Designing a nanobody against phosphoserine phosphatase

The target is phosphoserine phosphatase from Cytobacillus: MNDPHQMDVITDQLAKRGQSVCGDSFYYHTTDDYFICVLADGLGSGEYANEASSAVVNTVRENHDLDISTIMDLSNQSLLHKRGAAVGVIKINFHTKELAYCCTGNIRFFFYGDTEKLIYPLPTSGYLSGKRQAFKIHRFDYTNGIKFLMFSDGYPISGIKKLMNKYLPIEATAKLIRAQNMNLIDDATFIIGSLQ

The starting nanobody, numbered sequentially along its chain, is: DVQLVESGGGLVQPGGSLRLSCAASESIASIRVLAWYRQGPGEQRELVAVIRSSGSTVYADSVKGRFTISRDNAKNMVYLLMSNLRPEDTAVYYCNRQSGGPWGQGTQVTVSS

Predicted starting complex, target first:
Amino acid sequence: MNDPHQMDVITDQLAKRGQSVCGDSFYYHTTDDYFICVLADGLGSGEYANEASSAVVNTVRENHDLDISTIMDLSNQSLLHKRGAAVGVIKINFHTKELAYCCTGNIRFFFYGDTEKLIYPLPTSGYLSGKRQAFKIHRFDYTNGIKFLMFSDGYPISGIKKLMNKYLPIEATAKLIRAQNMNLIDDATFIIGSLQ
Amino acid sequence: DVQLVESGGGLVQPGGSLRLSCAASESIASIRVLAWYRQGPGEQRELVAVIRSSGSTVYADSVKGRFTISRDNAKNMVYLLMSNLRPEDTAVYYCNRQSGGPWGQGTQVTVSS
């Protein structure tokens, strides 16, 4: 029985203190051909921030089979007349063995692939708002596996290189992140993925 | 590489209609996703409409209800039928596959009274 790909994912999310809904939203999906993951951090807090981040997630859920640049464009359009959001998207093609990443705003993304060097494209300023803008797609080849961490600014995560140790199980990484972040006050989300 | 050549643009008054055509140099039957894009003066290129090989479509919110994308695999053609045109639809229109690739010269649509 050939199962070509198994993507393991752990997520964690907390709403800002005093709020019943989180302003962040996320979604991931795995098919036989690809993995996709989005983290959207709606501007502000509460229901209007959640409305913005949810619009992005719904766009990705409905269109995950499309190219990352198309997904970002549709996500941007979905935010017209809404608060806007910082958005990070990754898409991993299991056939070409390529990770594509695009972000607008302050979503943080860290990734190990073929090298022992931690890769982390710098966040951009701004946010998606429905206003037309260009997207920079970062593309990385891999051979054997991937480990990534993506998080919103409500998680002040430190010691990323240790946490992203290639041999540390993602369950242990999640526990360490939670242990260093016992006093969260803002909307906070992290997503850890591992492909072997 | 498949070559995609856009045509059918022109000058049209607001509220008018226009049909754009995209001719492919080889069979499009195996191309899973085809799309129309546009680029207005001083603007970034933006997605307008997508058609999958299944026939399912996606539209930018700004054109939903006014534009229709279609494909004719037998003729190796992709079309964009534009109705109720507005001045903000003024742009060069391009068709392309997903994942990028070479852009054609596009076809100019100008909506002006």
């Amino acid at each position: 029985m050939n199962d070509p790909h198994q993507m393991d994912v752990i997520t964690d999310q907390l709403a800002k203190r005093g709020q019943s809904v989180c302003g962040d939203s996320f979604y991931y999906h795995t098919t036989d051909d690809y993995f996709i993951c989005v983290l959207a951090d709606g501007l502000g807090s509460g229901e209007y921030a959640n409305e913005a981040s949810s619009a992005v997630v719904n766009t990705v859920r409905e269109n995950h089979d499309l190219d990352i640049s198309t997904i970002m464009d549709l996500s941007n359009q979905s935010l017209l007349h809404k608060r806007g959001a910082a958005v990070g998207v990754i898409k991993i093609n299991f056939h070409t063995k390529e990770l594509a990443y695009c972000c607008t705003g302050n979503i943080r993304f860290f990734f190990y692939g073929d090298t022992e060097k931690l890769i982390y494209p710098l966040p951009t300023s701004g946010y998606l708002s429905g206003k037309r803008q260009a997207f920079k797609i970062h593309r990385f080849d891999y051979t054997n596996g991937i480990k990534f961490l993506m998080f919103s600014d409500g998680y002040p995560i430190s010691g990323i290189k240790k946490l992203m140790n290639k041999y540390l199980p993602i369950e242990a990484t999640a526990k360490l992140i939670r242990a260093q972040n016992m006093n969260l006050i803002d909307d906070a989300t992290f997503i850890i993925g591992s492909l072997q | 590489d498949v070559q995609l050549v856009e045509s059918g643009g022109g000058l049209v008054q607001p509220g008018g209609s226009l049909r754009l055509s995209c001719a492919a140099s080889e069979s499009i039957a195996s191309i899973r996703v085809l799309a129309w894009y546009r680029q207005g003066p001083g603007e970034q290129r933006e997605l307008v409409a997508v058609i999958r090989s299944s026939g399912s479509t996606v539209y930018a919110d700004s054109v939903k209800g006014r534009f229709t994308i279609s494909r004719d695999n037998a003729k190796n053609m992709v079309y964009l039928l534009m109705s109720n045109l507005r001045p903000e639809d003024t742009a060069v229109y391009y068709c392309n596959r997903q994942s990028g690739g070479p852009w054609g010269q596009g076809t100019q649509v100008t909506v002006s009274s």

All structures and binding effects described here are computed rather than measured.

Does the binder hold the target as well with S to N at position 99 and G to E at position 101?

Prediction: Yes, and even better. In CDR3, S99 hydrogen bonds to target D67 through its backbone, whereas N99 uses its side-chain amide. E101 makes no lasting contact. Elsewhere, binder R52 gains a hydrogen bond to target N63. Neither mutation can be credited alone, and both enter the running best.

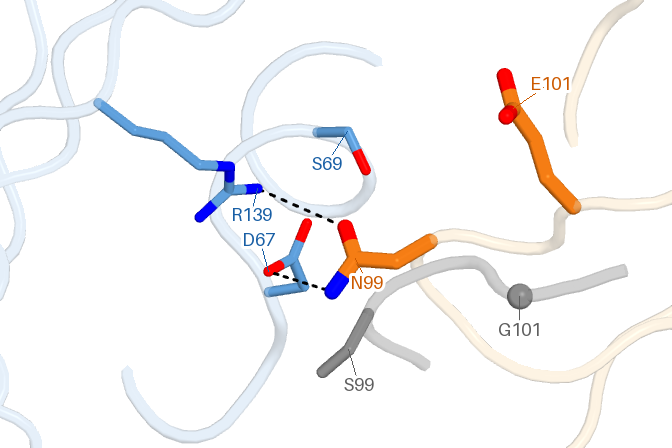
S to N at 99 and G to E at 101 near target D67, S69 and R139, with old side chains gray, new ones orange and target residues blue. Dashes in these pictures mark polar contacts in a single prediction; the text follows the consensus of the predictions, so the two can differ.

Is binding worse or better with V to I at position 33 and R to M at position 52?

Prediction: Far worse, with no reliable binding pose. In the running best, V33 of CDR1 rests against target L66, while R52 of CDR2 bonds to N63 and forms a salt bridge with D65. Methionine lacks the charge for that bridge, a likely cost, though the larger isoleucine may contribute.

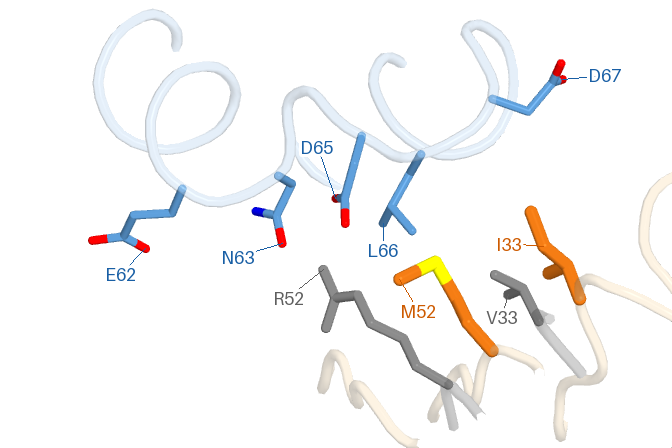
R to M at 52 and V to I at 33, near target N63, D65 and L66.

True or false: R to N at position 32 with V to T at position 58 weakens binding.

Prediction: False, it strengthens. Threonine is shaped like valine and keeps this CDR2 position against target L74, while its hydroxyl adds a hydrogen bond to target N63. That may outweigh the change in CDR1, where N32 gives up the arginine's salt bridge and hydrogen bond to target D65. Both mutations join the running best.

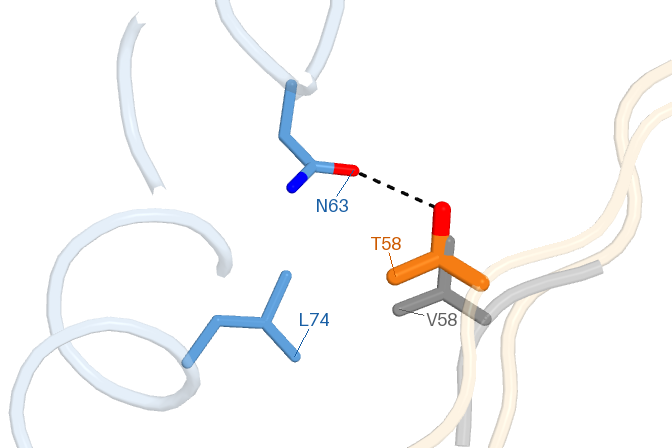
V to T at 58, near target N63 and L74.

Would T to V at position 58 with N to S at position 99 mature affinity?

Prediction: No, it erodes affinity sharply. V58 still touches target L74 but cannot hydrogen bond to N63. S99 trades the asparagine's side-chain bonds to target D67 and S69 for a backbone bond to D67. These polar contacts probably matter, so the running best keeps T58 and N99.

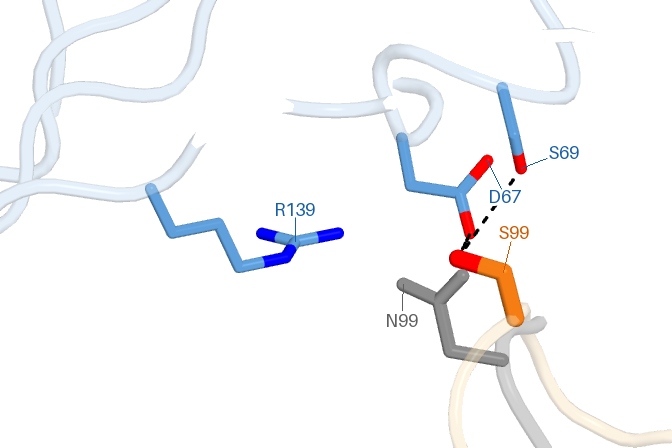
N to S at 99, near target D67, S69 and R139.

Does the binder hold on as well with R to T at position 52 and T to N at position 58?

Prediction: No, far less well, and no convincing complex forms. Threonine is short and neutral, a poor substitute for an arginine that lies along target D65 and L66 and pairs with D65's charge. N58 may also suit target L74 less well. Both mutations are dropped.

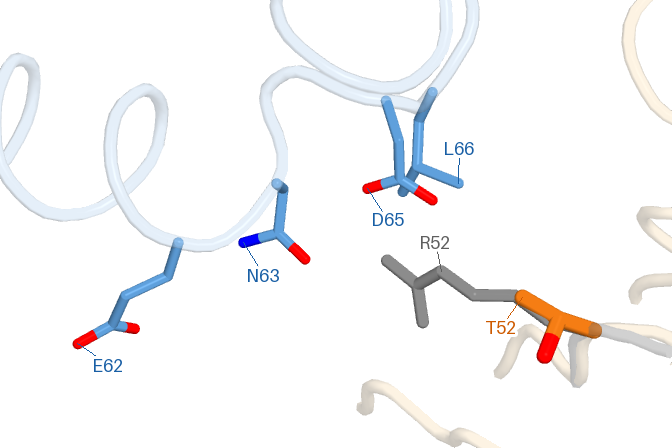
R to T at 52, overlaid on the earlier pose near target N63, D65 and L66.

Is binding worse or better with R to Q at position 52 and Y to G at position 59?

Prediction: Much worse; the mutant finds no dependable pose. Glutamine can donate hydrogen bonds but cannot form a salt bridge with target D65. Binder Y59 only grazes target L74, although glycine there could loosen CDR2. The running best stands.

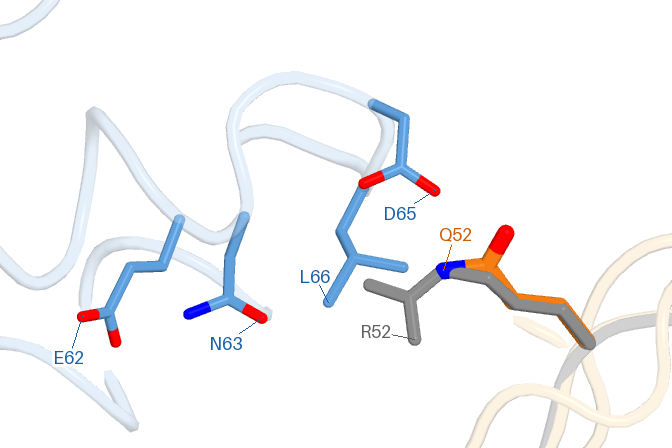
R to Q at 52, overlaid on the earlier pose near target N63, D65 and L66.

True or false: Q to E at position 98 makes the nanobody a weaker binder.

Prediction: False, it becomes a stronger one. Both versions of this CDR3 residue sit against target L66 and D67 and hydrogen bond to T70 and the backbone of D67. Glutamate keeps the shape and adds a negative charge, but the unchanged contacts do not explain the gain. E98 joins the running best.

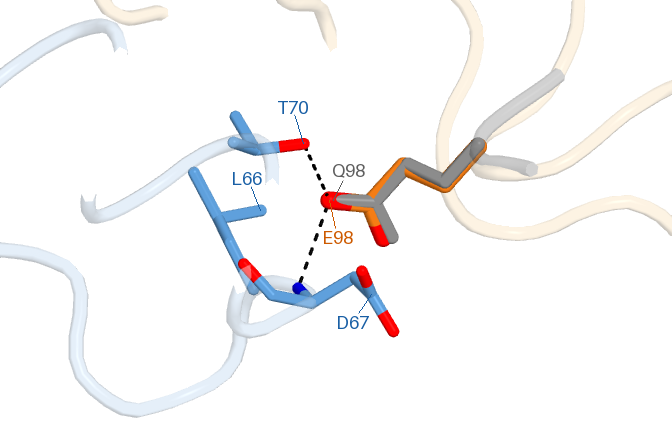
Q to E at 98, near target L66, D67 and T70.

Would V to L at position 50 with N to K at position 99 count as affinity maturation?

Prediction: No, affinity falls. In CDR2, leucine touches target L66 just as valine does. K99 loses the hydrogen bond to target D67 and brings a positive charge close to target R139, which probably repels it. Binder V33 and L47 also lose some packing. Neither mutation is kept.

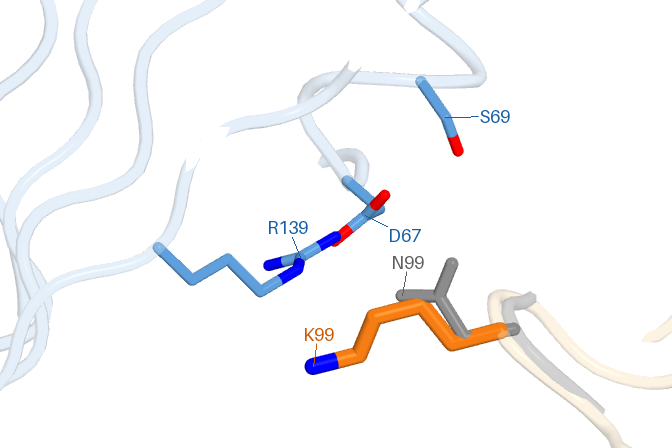
N to K at 99, near target D67, S69 and R139.

Does the mutant with V to N at position 50 hold the target as well as before?

Prediction: No, far less well, with no credible pose. V50 makes a hydrophobic contact with target L66, and a polar amide is presumably costly to bury there. Because this mutation comes alone, it shows that position 50 itself is sensitive. Valine stays.

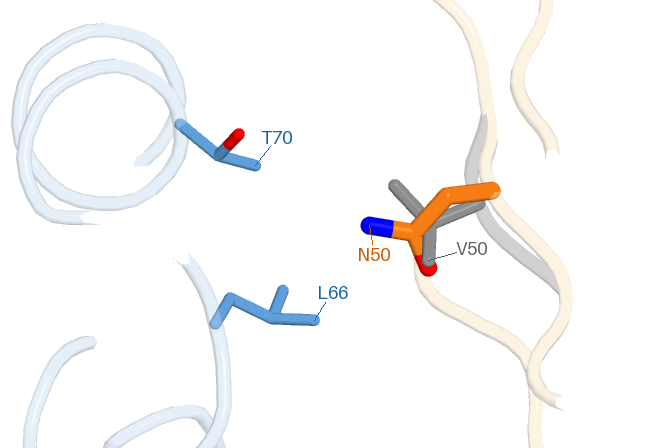
V to N at 50, overlaid on the earlier pose near target L66 and T70.

Is binding worse or better with R to S at position 52 and T to S at position 58?

Prediction: Far worse, and the binder has no clear placement. S52 lacks the reach and charge that arginine offers target N63 and D65. S58 keeps a hydroxyl but loses the methyl group that probably helps it nestle against target L74. The running best is unchanged.

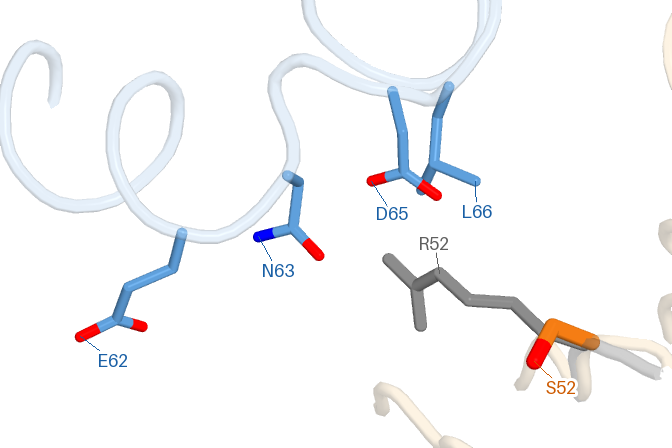
R to S at 52, overlaid on the earlier pose near target N63, D65 and L66.

True or false: V to R at position 50 with R to H at position 52 weakens binding.

Prediction: True, greatly, leaving no trustworthy pose. R50 puts a long, charged side chain where valine meets the nonpolar target L66. H52 is shorter than arginine and mostly neutral, so it is unlikely to preserve the bridge to target D65. Both are discarded.

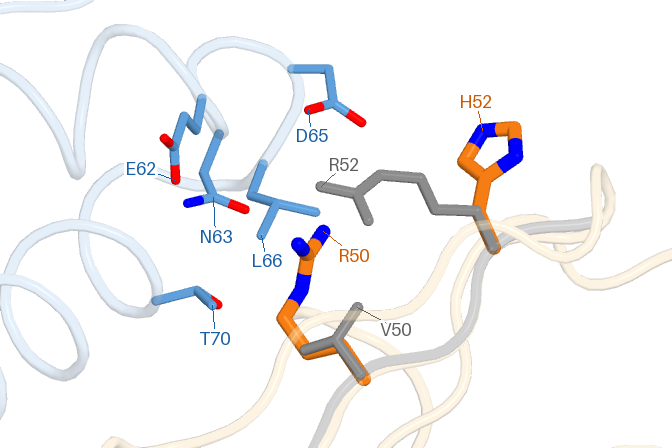
R to H at 52 and V to R at 50, overlaid on the earlier pose near target D65, L66 and T70.

Would E to Q at position 98 with N to S at position 99 be an affinity-maturing change?

Prediction: No, affinity drops steeply. Q98 keeps its contacts with target L66 and D67 but here loses the hydrogen bond to T70. S99 bonds to both target D67 and S69, so the contacts explain the size of the drop only in part. The running best retains E98 and N99.

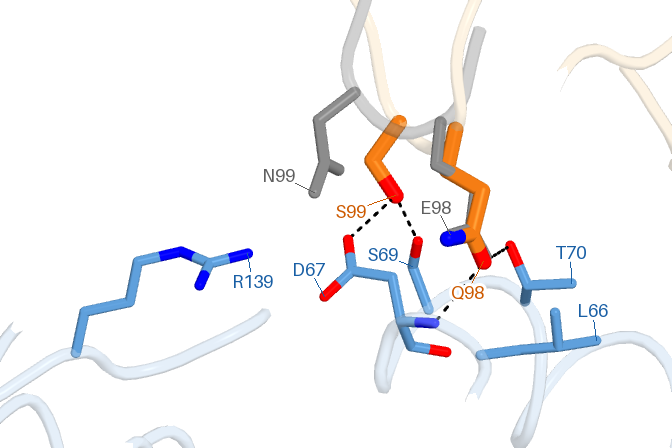
E to Q at 98 and N to S at 99, near target D67, S69 and T70.

With E to Y at position 98, does the binder still hold on as well?

Prediction: No, much less well. Tyrosine still touches target L66 and hydrogen bonds to D67 and T70. However, binder V33 loses contact with L66, and framework E43 with target R132. The bulky ring may shift the binder's seating, and it also removes the charge. Glutamate stays.

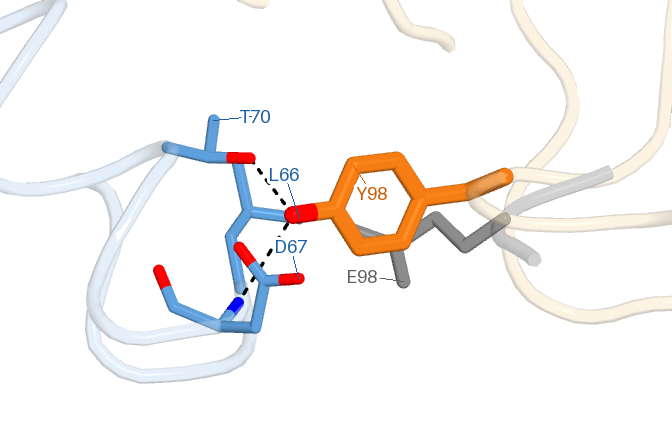
E to Y at 98 near target L66, D67 and T70, with the old binder overlaid on the new pose.

Is binding worse or better with T to F at position 58 and N to R at position 99?

Prediction: Far worse, without a reliable pose. Phenylalanine cannot make threonine's hydrogen bond to target N63 and may crowd L74. Arginine, replacing the amide bonded to target D67, probably brings positive charge near target R139, as lysine does. Neither is carried forward.

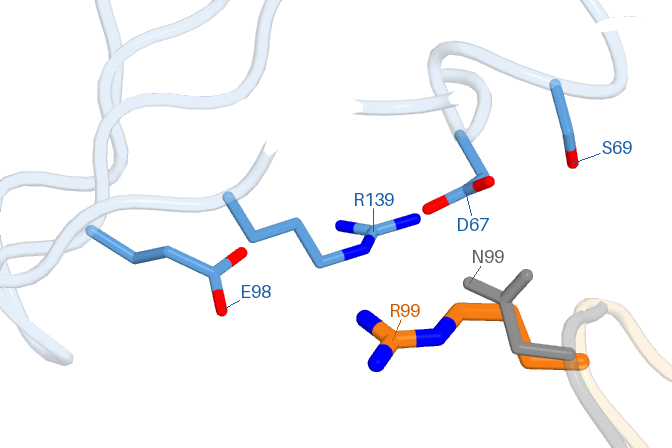
N to R at 99, near target D67, S69 and R139.

True or false: E to T at position 98 gives a weaker binder.

Prediction: True, far weaker, with no convincing fit to the target. Threonine is uncharged and probably too short to span target L66, D67 and T70 as glutamate and glutamine do. The running best keeps E98.

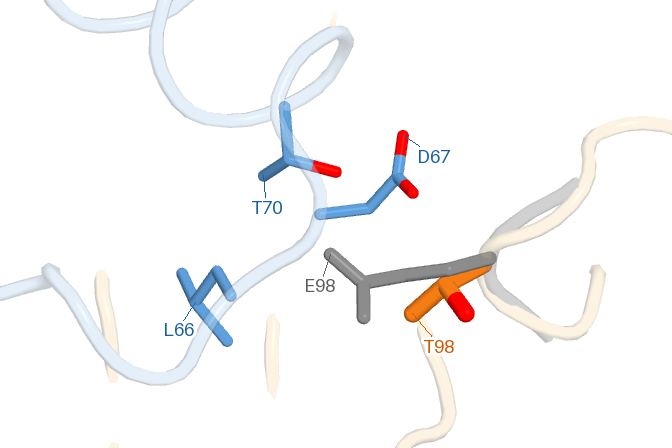
E to T at 98, overlaid on the earlier pose near target L66, D67 and T70.

Would V to P at position 50 with T to G at position 58 mature affinity?

Prediction: No, it erodes affinity heavily. Proline still touches target L66, but glycine has no side chain, and position 58 loses its hold on target N63 and L74. Both residues may also disturb the CDR2 backbone. New framework contacts with target Q77 do not compensate, and the mutant is set aside.

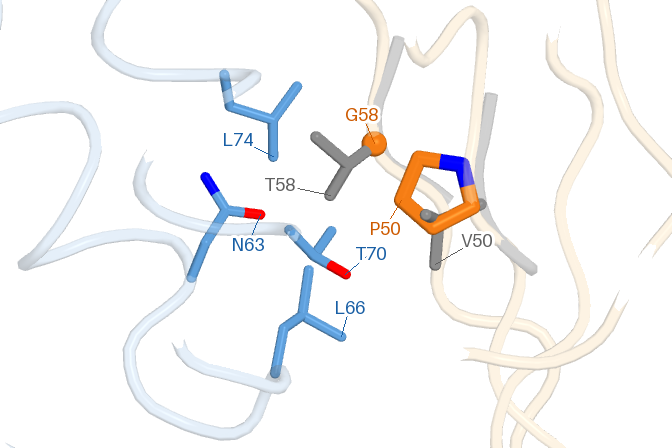
V to P at 50 and T to G at 58, near target N63, L66 and L74.

Does the binder hold on as well with V to A at position 33 and R to K at position 52?

Prediction: No, far less well, and no dependable pose emerges. Alanine offers target L66 less hydrophobic surface than valine. Lysine keeps the positive charge but lacks arginine's broad guanidinium group for engaging target N63 and D65 together. Either could be responsible, and neither is kept.

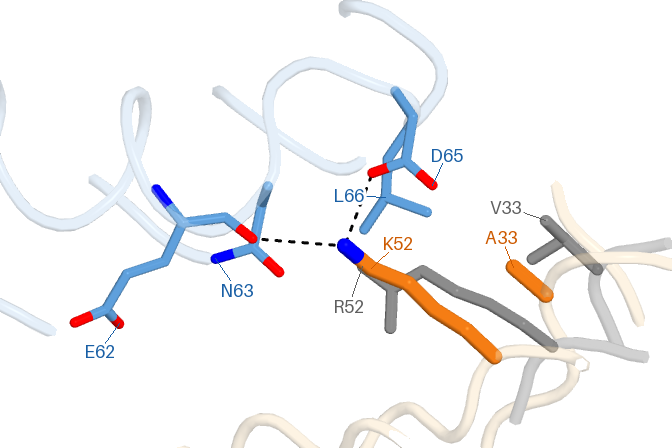
R to K at 52 and V to A at 33, overlaid on the earlier pose near target N63, D65 and L66.

The best design overall carries R to N at position 32, V to T at 58, Q to E at 98, S to N at 99 and G to E at 101. It is predicted to bind far better than the start, with moderate confidence in its modelled interface.

Its sequence is: DVQLVESGGGLVQPGGSLRLSCAASESIASINVLAWYRQGPGEQRELVAVIRSSGSTTYADSVKGRFTISRDNAKNMVYLLMSNLRPEDTAVYYCNRENGEPWGQGTQVTVSS

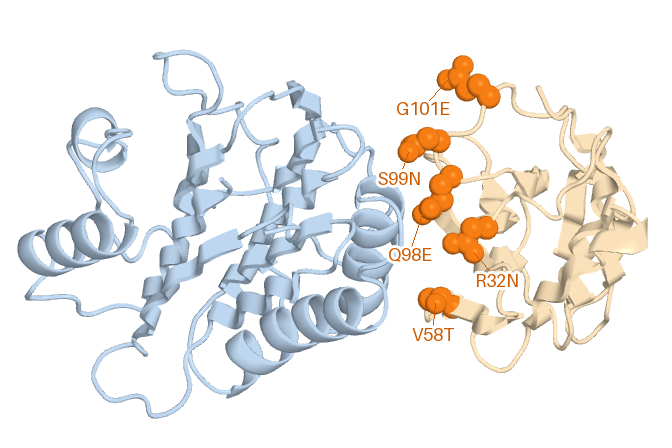
The final complex, with the target pale blue, the binder pale orange and side chains that differ from the start as orange spheres.

On this target, the predictions favor a binder that surrounds L66 with nonpolar contacts and supplies polar partners to the residues nearby. Valines at binder positions 33 and 50 provide the packing. Arginine at 52 engages target N63 and D65, and every mutant replacing it fares far worse, though each also carries a second mutation. Position 58 suits threonine, which bonds to target N63 while resting on L74. In CDR3, glutamate at 98 reaches target T70 and the backbone of D67, and a neutral asparagine at 99 bonds to D67. Framework L47 against target T70, D73 and L74, and E46 paired with target R132, complete the interface but are untested by mutation.

The predictions argue against a polar or charged residue at 50, giving up arginine at 52 or threonine at 58, a short or bulky side chain at 98, and positive charge at 99 beside target R139.